# Editing a nanobody against a DUF3717 domain

The surface this nanobody covers is largely helical, with an adjoining loop, and mixes hydrophobic side chains with charged ones. It belongs to a DUF3717 domain-containing protein from Burkholderiaceae. All structures and binding effects described here are computed, and none has been measured.

Target sequence: MPTETVTITEIEAAINAWSQRRPAAGDGSYRICPQVRVLADVYGVMIYDRQEIVGRASLTPAQLDALDNAGAQ

Starting nanobody: QVQLVETGGGLVQPGGSLKLSCAASGSISGIVAMGWYRQAPGKQRELVATMFSSRFILSEDSVKGRFTISRDNAKNTVYLQMNSLKPEDTAVYYCNAMTAAGRGGDYWGQGTQVTVSS

Co-folded model of the target and the binder:
């Protein structure tokens, strides 16, 4: 079952997982993975506020999707 | 707006070392990560190393153990120490500052050429 909170280490693990999945840009241009950007927003706030956990309810749908799909194969 | 100033590139022989620097200025409060990407001719730009915090650093497997990223927070400067350089490390190295999604896009330096050749 999903928990009601997310730890900073889970956010770090999700960013690491998405960073290993370099998306191919079909037009040859480079783009940073969108999932990394939305999770980096969560991470930045947590570091600034010195929080070890964050409530899932405080995350946007895009952030939740990136977090929940970080382990998908 | 964030400005990034890169220094430290150059020509070096295989096995040699270089240290890259990237100083950030301007509206830096929104930066969540700083690091380097590289692009060799005919290849896609790839992550080399980026630092989200002193405890959270991402790096390409091929450079682990050879390249070390560090940061001087007082100067808003990130460094890349590159040791045991190989010809395959030849590329333009771009400094990147990743900002929070609601605070504009990513910022890139102009790039600095690193050439590893005998």
């Amino acid at each position: 079952m999903p928990t009601e909170t997310v730890t900073i280490t889970e956010i770090e693990a999700a960013i690491n997982a998405w960073s290993q999945r370099r998306p191919a840009a079909g037009d040859g241009s480079y783009r940073i993975c969108p999932q990394v950007r939305v999770l980096a927003d969560v991470y930045g706030v947590m570091i600034y506020d010195r929080q070890e956990i964050v409530g899932r309810a405080s995350l946007t749908p895009a952030q939740l999707d990136a977090l929940d799909n970080a382990g998908a194969q | 707006q964030v400005q990034l100033v890169e220094t430290g590139g150059g020509l070096v022989q295989p096995g040699g070392s270089l240290k890259l620097s990237c100083a950030a200025s301007g509206s830096i409060s929104g930066i969540v990560a700083m690091g380097w990407y590289r692009q060799a001719p005919g290849k896609q730009r790839e992550l080399v190393a980026t630092m989200f915090s002193s405890r959270f650093i991402l790096s390409e497997d091929s450079v682990k153990g050879r390249f070390t990223i560090s940061r001087d927070n007082a100067k808003n400067t990130v460094y890349l120490q590159m040791n045991s350089l190989k010809p395959e490390d030849t590329a333009v190295y771009y400094c990147n500052a990743m900002t929070a999604a609601g605070r504009g896009g990513d910022y890139w330096g102009q790039g600095t050429q690193v050439t590893v050749s005998s």

Residues are numbered sequentially along each chain, without an antibody numbering scheme. At the start, the binder's CDR2 loop lies against target Glu12, Ile15, Asn16, Ala40 and Tyr43. CDR3 reaches target Ile32, Val36, Arg37 and Asp41, while the framework rests on the target loop at Tyr30 and Ile32. Every edit is made in the binder, and each trial is compared with the best design so far, called the template.

## Trial 1: Phe52Ile and Asp106Gly

With Phe52Ile and Asp106Gly, the nanobody is less likely to bind, by the model. In the template, Phe52 of CDR2 packs against target Ile15, Ala40 and Tyr43, and Asp106 of CDR3 forms a salt bridge with target Arg37. The variant has no reliable pose, but removing either the ring or the charge could be costly.

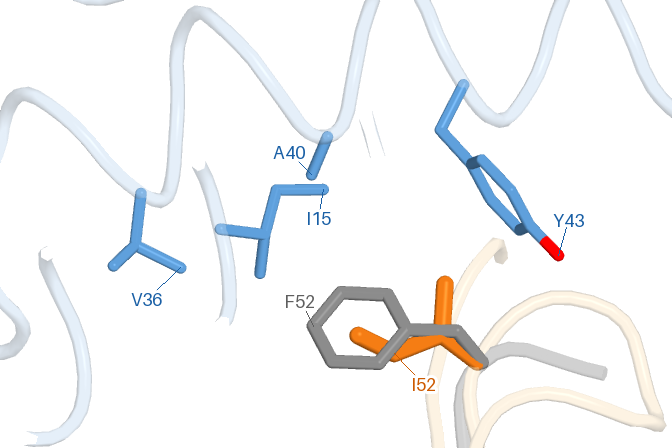
Phe52Ile laid onto the template's pose, with the old side chain gray, the new one orange, and target Ile15, Val36, Ala40 and Tyr43 blue. These views use one predicted model apiece and draw its polar contacts as dashes; some don't hold up in repeat predictions, and the text doesn't count them.

## Trial 2: Met98Glu and Gly105Ser

The CDR3 edits Met98Glu and Gly105Ser make binding less likely in the model, which cannot place the variant confidently. Binder Met98 lies on target Ile32 and Val36, whereas Gly105 only grazes target Arg37. A carboxylate probably suits that hydrophobic patch poorly, since burying it means stripping away water.

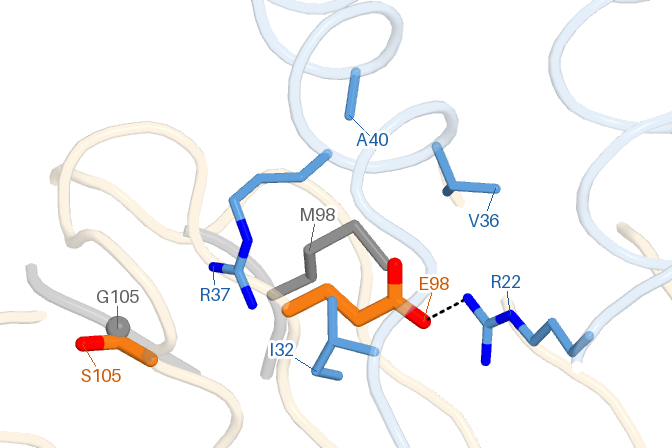
Met98Glu and Gly105Ser near target Ile32, Val36 and Arg37.

## Trial 3: Phe52Asn, Met98Glu and Gly102Pro

Predicted binding becomes far less likely with Phe52Asn, Met98Glu and Gly102Pro. No dependable pose emerges. Two hydrophobic contact residues turn polar at once, and proline restricts the CDR3 backbone where the glycine brushes target Asp41; any of these may contribute.

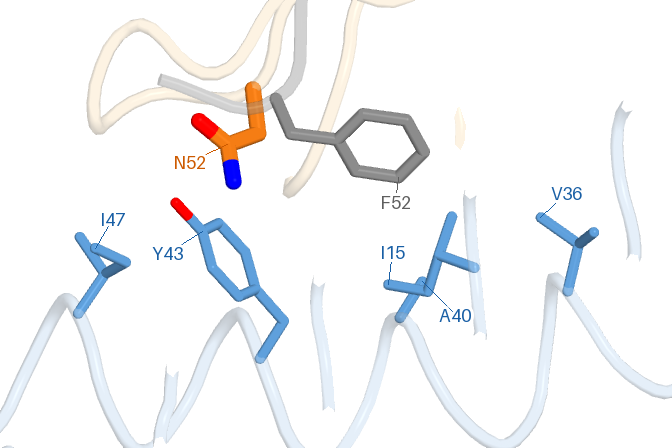
Phe52Asn laid onto the template's pose, beside target Ile15, Ala40 and Tyr43.

## Trial 4: Val32Ile, Phe56Leu and Gly105Ser

Val32Ile, Phe56Leu and Gly105Ser give a design that is more likely to bind, by the model, and it becomes the template. In CDR1, the longer isoleucine packs against target Ala40 and Gly44, which valine hardly reaches. Leu56 keeps the phenylalanine's contacts with target Ile15 and Tyr43 but leaves Glu12, and Ser105 makes no lasting contact.

The pose also shifts, taking binder Tyr37 and Arg45 off the target loop. Closer packing over the small alanine and glycine is a plausible source of the gain, though no edit is tested alone.

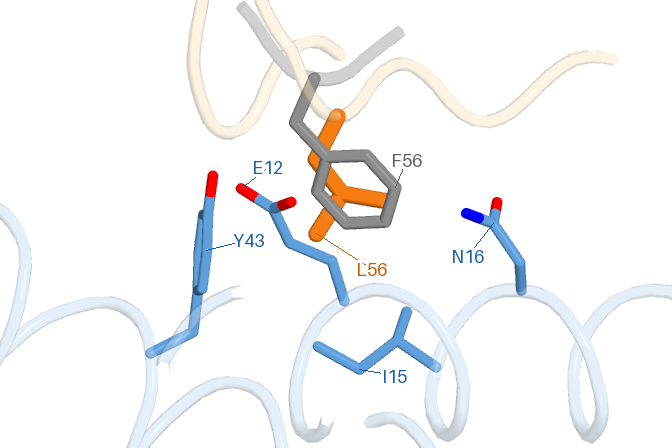
Phe56Leu among target Glu12, Ile15, Asn16 and Tyr43.

## Trial 5: Phe52Tyr, Ser53Asp and Gly102Gln

The model rates Phe52Tyr, Ser53Asp and Gly102Gln together as much less likely to bind, and finds no convincing pose. Template Phe52 sits on target Ala40 and Tyr43, Ser53 hydrogen-bonds to that tyrosine, and Gly102 has no stable partner. An added hydroxyl and a charge may be hard to accommodate around the target's ring.

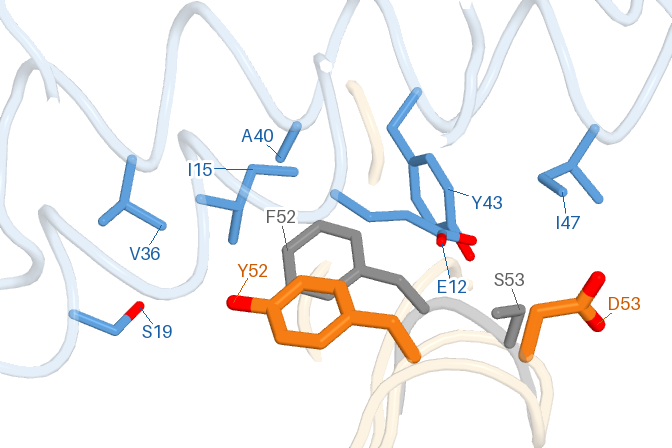
Phe52Tyr and Ser53Asp near target Ile15, Ala40 and Tyr43.

## Trial 6: Leu56Trp, Met98Trp and Ala101Asn

After Leu56Trp, Met98Trp and Ala101Asn, the modelled chance of binding drops sharply. All three positions touch the target in the template: Leu56 at Ile15 and Tyr43, Met98 at Ile32 and Arg37, and Ala101 through a backbone hydrogen bond to Asp41. Crowding by the larger side chains is possible, but the pose is too uncertain to show it.

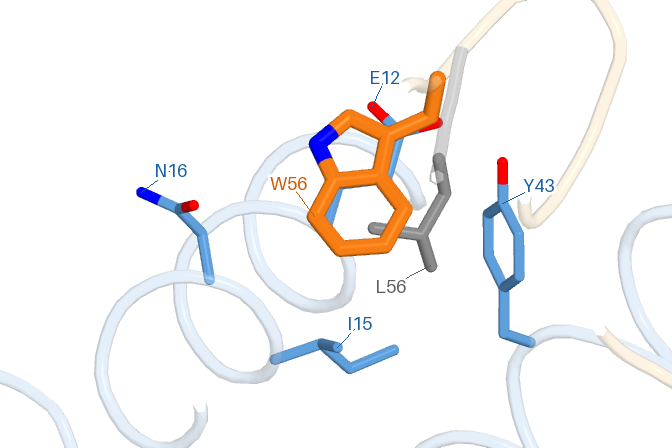
Leu56Trp beside target Glu12, Ile15 and Tyr43.

## Trial 7: Leu56Phe and Leu58His

Combining Leu56Phe with Leu58His leaves the nanobody far less likely to bind, by the model, and without a settled pose. Both leucines cover target Ile15, with Leu58 also reaching target Ser19. Since phenylalanine at 56 is compatible with a pose in the starting design, suspicion falls more on the polar histidine.

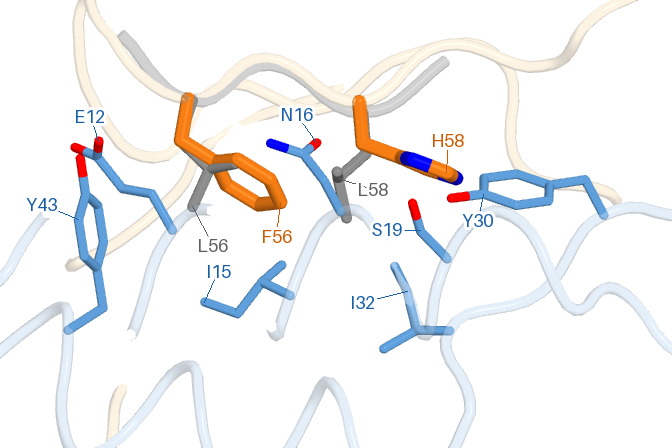
Leu56Phe and Leu58His laid onto the template's pose, near target Ile15, Ser19 and Tyr43.

## Trial 8: Ala100Arg and Gly102Ser

Ala100Arg and Gly102Ser raise the predicted likelihood of binding, and both are carried forward. Alanine just touches target Asp41; arginine extends to target Val45 and Tyr48, but only lightly and without a salt bridge. Ser102 hydrogen-bonds to Asp41 through both backbone and side chain, where glycine has no regular contact. Supplying donors to that carboxylate may explain the gain.

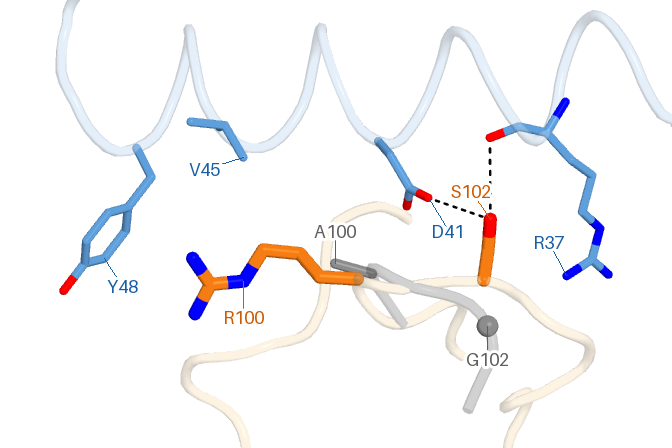
Ala100Arg and Gly102Ser near target Asp41, Val45 and Tyr48.

## Trial 9: Ile32Lys, Ser53Trp and Arg100Tyr

A variant carrying Ile32Lys, Ser53Trp and Arg100Tyr is much less likely to bind in the model. Its new contacts look attractive: Lys32 forms a salt bridge with target Asp41 and a hydrogen bond to the backbone of target Arg37. Trp53 lies on target Gly44, Ile47 and Tyr48, and Tyr100 on target Asp41 and Gly44.

However, position 32 leaves Gly44, and position 53 gives up its hydrogen bond to target Tyr43, which binder Arg55 takes over. The new contacts perhaps fail to repay the loss of that compact fit.

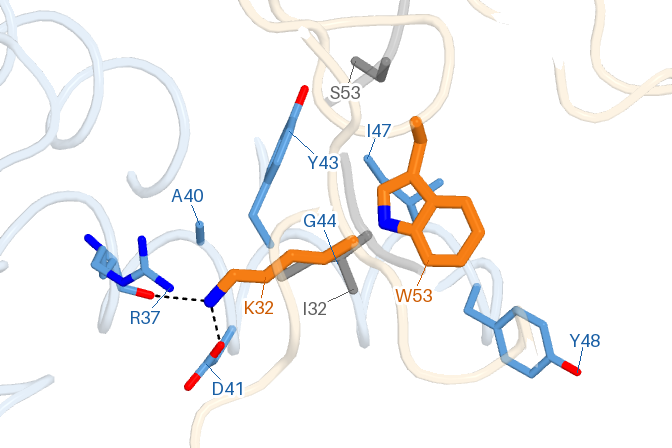
Ile32Lys and Ser53Trp among target Arg37, Asp41, Tyr43, Gly44 and Ile47.

## Trial 10: Met98Glu, Ala101Glu and Gly104Glu

By the model, Met98Glu, Ala101Glu and Gly104Glu make binding far less likely. No pose can be trusted. Template Met98 rests on target Arg37, Ala101 bonds to target Asp41, and Gly104 has no steady partner. Although glutamate could pair with the arginine, so much negative charge in CDR3 probably repels the aspartate.

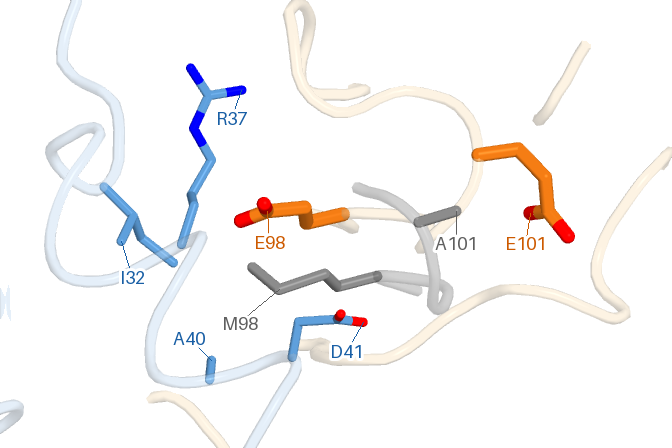
Met98Glu and Ala101Glu near target Ile32, Arg37 and Asp41.

## Trial 11: Ser53Thr and Arg55Ile

Ser53Thr with Arg55Ile greatly lowers the computed chance of binding and leaves the pose unresolved. Isoleucine cannot reproduce the salt bridge from binder Arg55 to target Glu12. Threonine retains a hydroxyl for target Tyr43, but its extra methyl group may not fit where serine does.

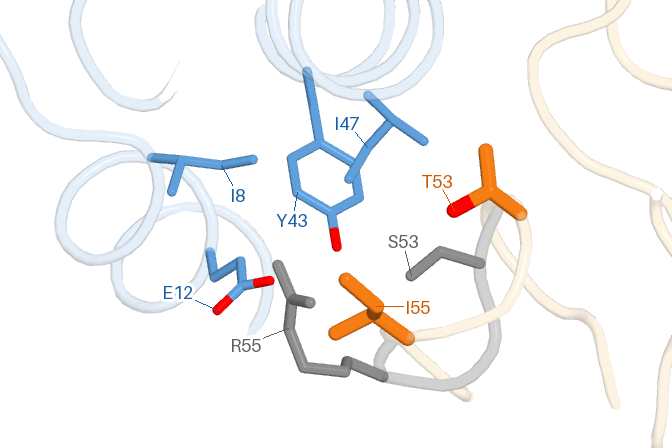
Ser53Thr and Arg55Ile near target Glu12, Tyr43 and Ile47.

## Trial 12: Ile32Thr, Leu56Phe and Ser59Asp

With Ile32Thr, Leu56Phe and Ser59Asp, binding is predicted to be far less likely. Thr32 keeps target Gly44 but loses Ala40. Phe56 adds target Glu12 and Asn16 to the leucine's contacts, and position 59 stays clear of the target. Elsewhere, framework Leu47 loses its packing and backbone hydrogen bond with target Tyr30. These losses may outweigh the ring's broader coverage.

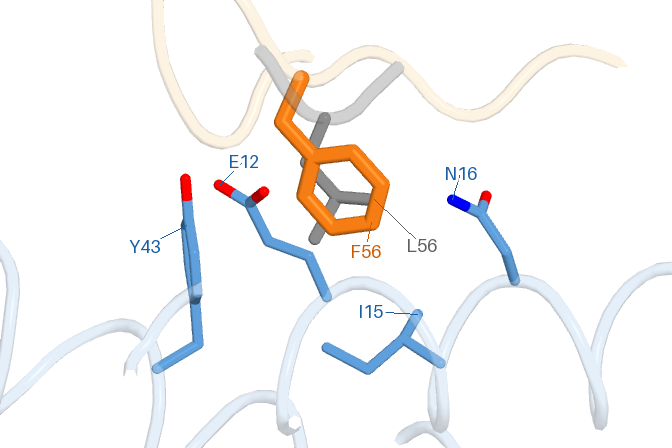
Leu56Phe against target Glu12, Ile15, Asn16 and Tyr43.

## Trial 13: Thr50Ile, Ser54Pro and Arg103His

The model finds the nanobody more likely to bind with Thr50Ile, Ser54Pro and Arg103His, so all three enter the template. Ile50 of CDR2 packs against target Ile32, a hydrophobic partner that threonine scarcely meets, while binder Arg55 loses its packing on target Glu12. Positions 54 and 103 make no sustained contact before or after, so any effect there, such as proline stiffening CDR2, is probably indirect.

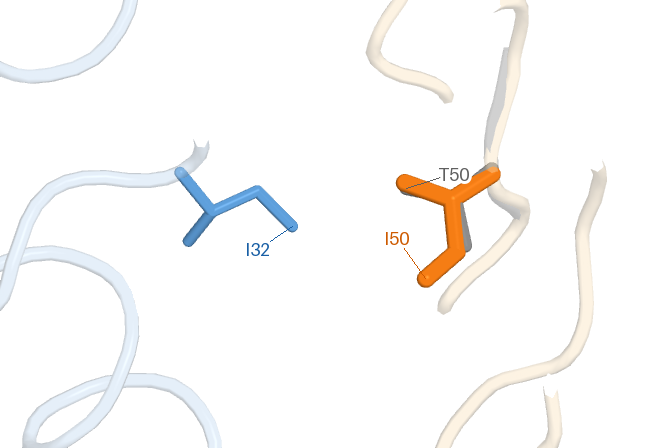
Thr50Ile beside target Ile32.

## Trial 14: Ile32Leu, Phe52Pro and Met98Phe

Ile32Leu, Phe52Pro and Met98Phe yield a design far less likely to bind, by the model, with no credible pose. The replacements are all nonpolar, which suggests that shape matters too. Proline removes the ring on target Ala40 and Tyr43, leucine branches differently over target Ala40 and Gly44, and phenylalanine is stiffer than the methionine on target Arg37.

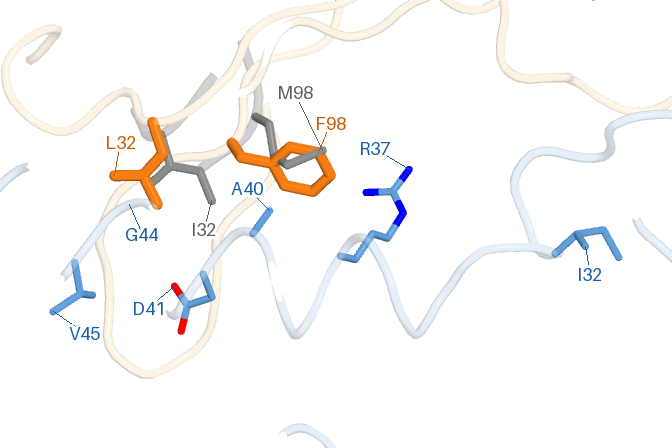
Ile32Leu and Met98Phe near target Arg37, Ala40 and Gly44.

## Trial 15: Ser53Leu, Leu58Glu and Ser59His

The predicted likelihood of binding falls steeply with Ser53Leu, Leu58Glu and Ser59His, and the variant's placement is uncertain. Leucine has no hydroxyl to offer target Tyr43, and glutamate puts a charge where Leu58 meets target Ser19. Either seems a likelier cause than the change at Ser59, which only skims target Tyr30.

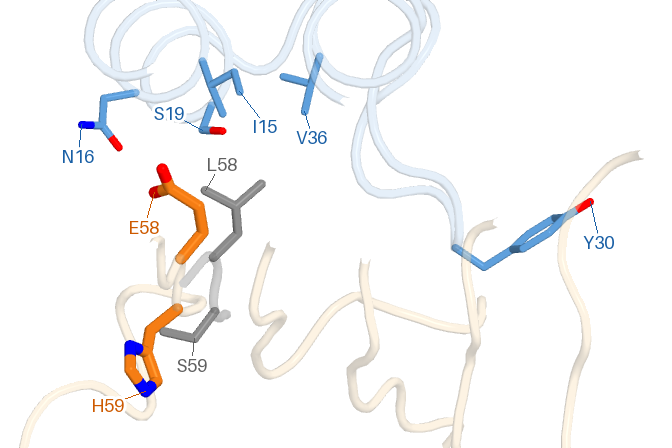
Leu58Glu and Ser59His near target Ile15, Ser19 and Tyr30.

## Trial 16: Ala101Ile and Asp106Gln

Ala101Ile and Asp106Gln make the nanobody much less likely to bind in the model. Ile101 loses the backbone hydrogen bond to target Asp41, perhaps because its bulk displaces the loop, and neutral Gln106 gives up the salt bridge to target Arg37. The damage appears to spread, as binder Leu47 and Ile50 leave target Ile32, and binder Glu60 leaves target Tyr30.

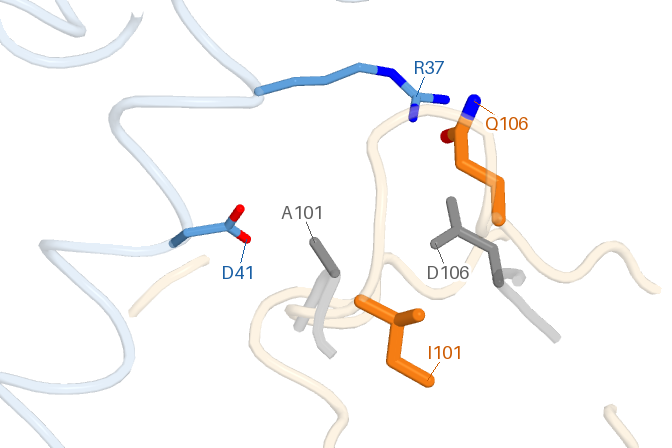
Ala101Ile and Asp106Gln with target Arg37 and Asp41.

## Trial 17: Ser53Tyr, Leu58Thr and Ser59Ile

Binding is far less likely, by the model, after Ser53Tyr, Leu58Thr and Ser59Ile. Tyr53 makes only glancing contact with target Tyr43, without serine's hydrogen bond. Thr58 stays on target Ser19 and gains a hydrogen bond to target Asn16, while Ile59 drifts from target Tyr30. The pose shifts, rearranging framework contacts and pulling binder Ile32 off target Gly44, possibly to make room for the new tyrosine.

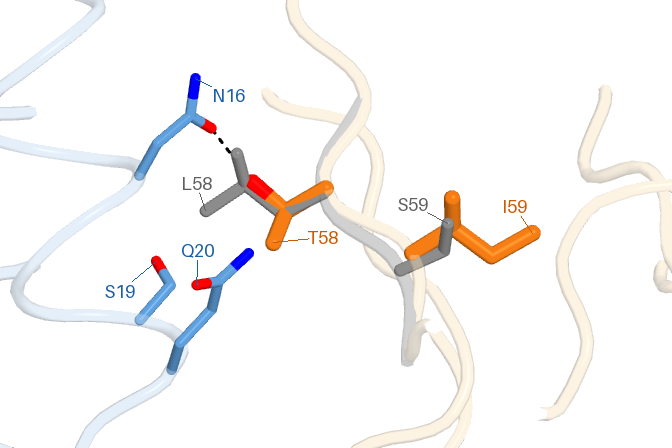
Leu58Thr and Ser59Ile near target Asn16, Ser19 and Gln20, with the template laid onto the new pose.

## Trial 18: Ser59Lys and Arg100Phe

Ser59Lys and Arg100Phe produce a design the model considers more likely to bind, and both are kept. Lys59, like serine, hardly touches target Tyr30. Phe100 extends the arginine's contact with target Val45 to Asp41 and Gly44, plausibly because a flat ring can lie close to a helix where glycine leaves room. Binder Ile31 gains a backbone hydrogen bond to target Tyr48, and Arg55 packs against target Glu12 again, though Ile50 loses its packing on target Ile32.

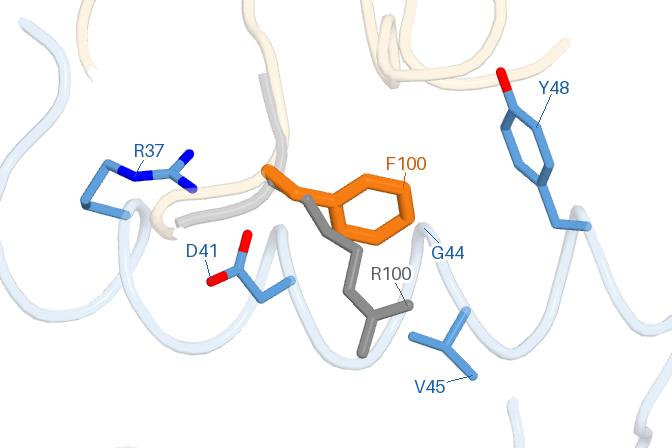
Arg100Phe against target Asp41, Gly44 and Val45.

## The resulting design

The best design overall comes from trial 18 and carries Val32Ile, Thr50Ile, Ser54Pro, Phe56Leu, Ser59Lys, Ala100Phe, Gly102Ser, Arg103His and Gly105Ser. By the model, it is far more likely to bind than the starting nanobody, and its interface is predicted with confidence.

Final sequence: QVQLVETGGGLVQPGGSLKLSCAASGSISGIIAMGWYRQAPGKQRELVAIMFSPRLILKEDSVKGRFTISRDNAKNTVYLQMNSLKPEDTAVYYCNAMTFASHGSDYWGQGTQVTVSS

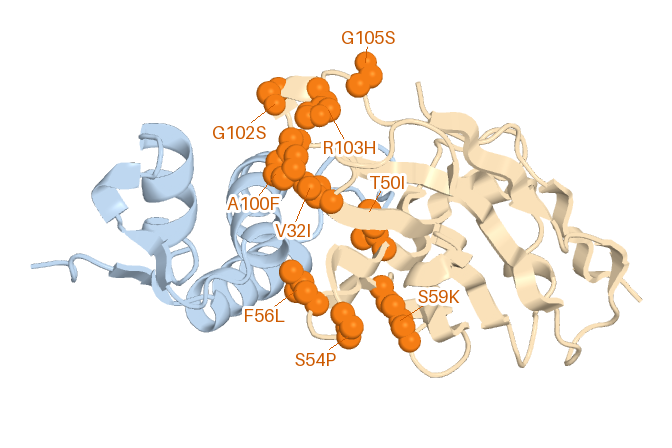
The final complex, with the target pale blue, the binder pale orange, and side chains that differ from the start as orange spheres.

## What this target wants from a binder

The predictions favor closely fitted hydrophobic side chains over the target's helices. Binder Ile32 and Phe100 cover the stretch from target Ala40 to Val45, Phe52 meets target Ala40 and Tyr43, and Leu56 and Leu58 share target Ile15. Flexible Met98 lies across target Ile32 and Arg37.

Around this core, the favored polar contacts are a small serine at 53 bonding to target Tyr43, an arginine at 55 pairing with target Glu12, and a small alanine at 101 whose backbone reaches target Asp41. Framework Leu47 holds target Tyr30, binder Asp61 pairs with target Arg22, and the CDR1 backbone bonds to target Tyr48. Binder Ser102 and Asp106 are also retained, although their earlier bonds are not evident in the final model.

Every variant that replaces Phe52, Ser53, Leu58, Met98 or Ala101 is predicted to be less likely to bind. The predictions also argue against added acidic residues in CDR3 and polar residues at binder position 32, even when they create a salt bridge. Because edits always come in combination, these preferences are inferences from recurring patterns, and no single substitution's effect is established.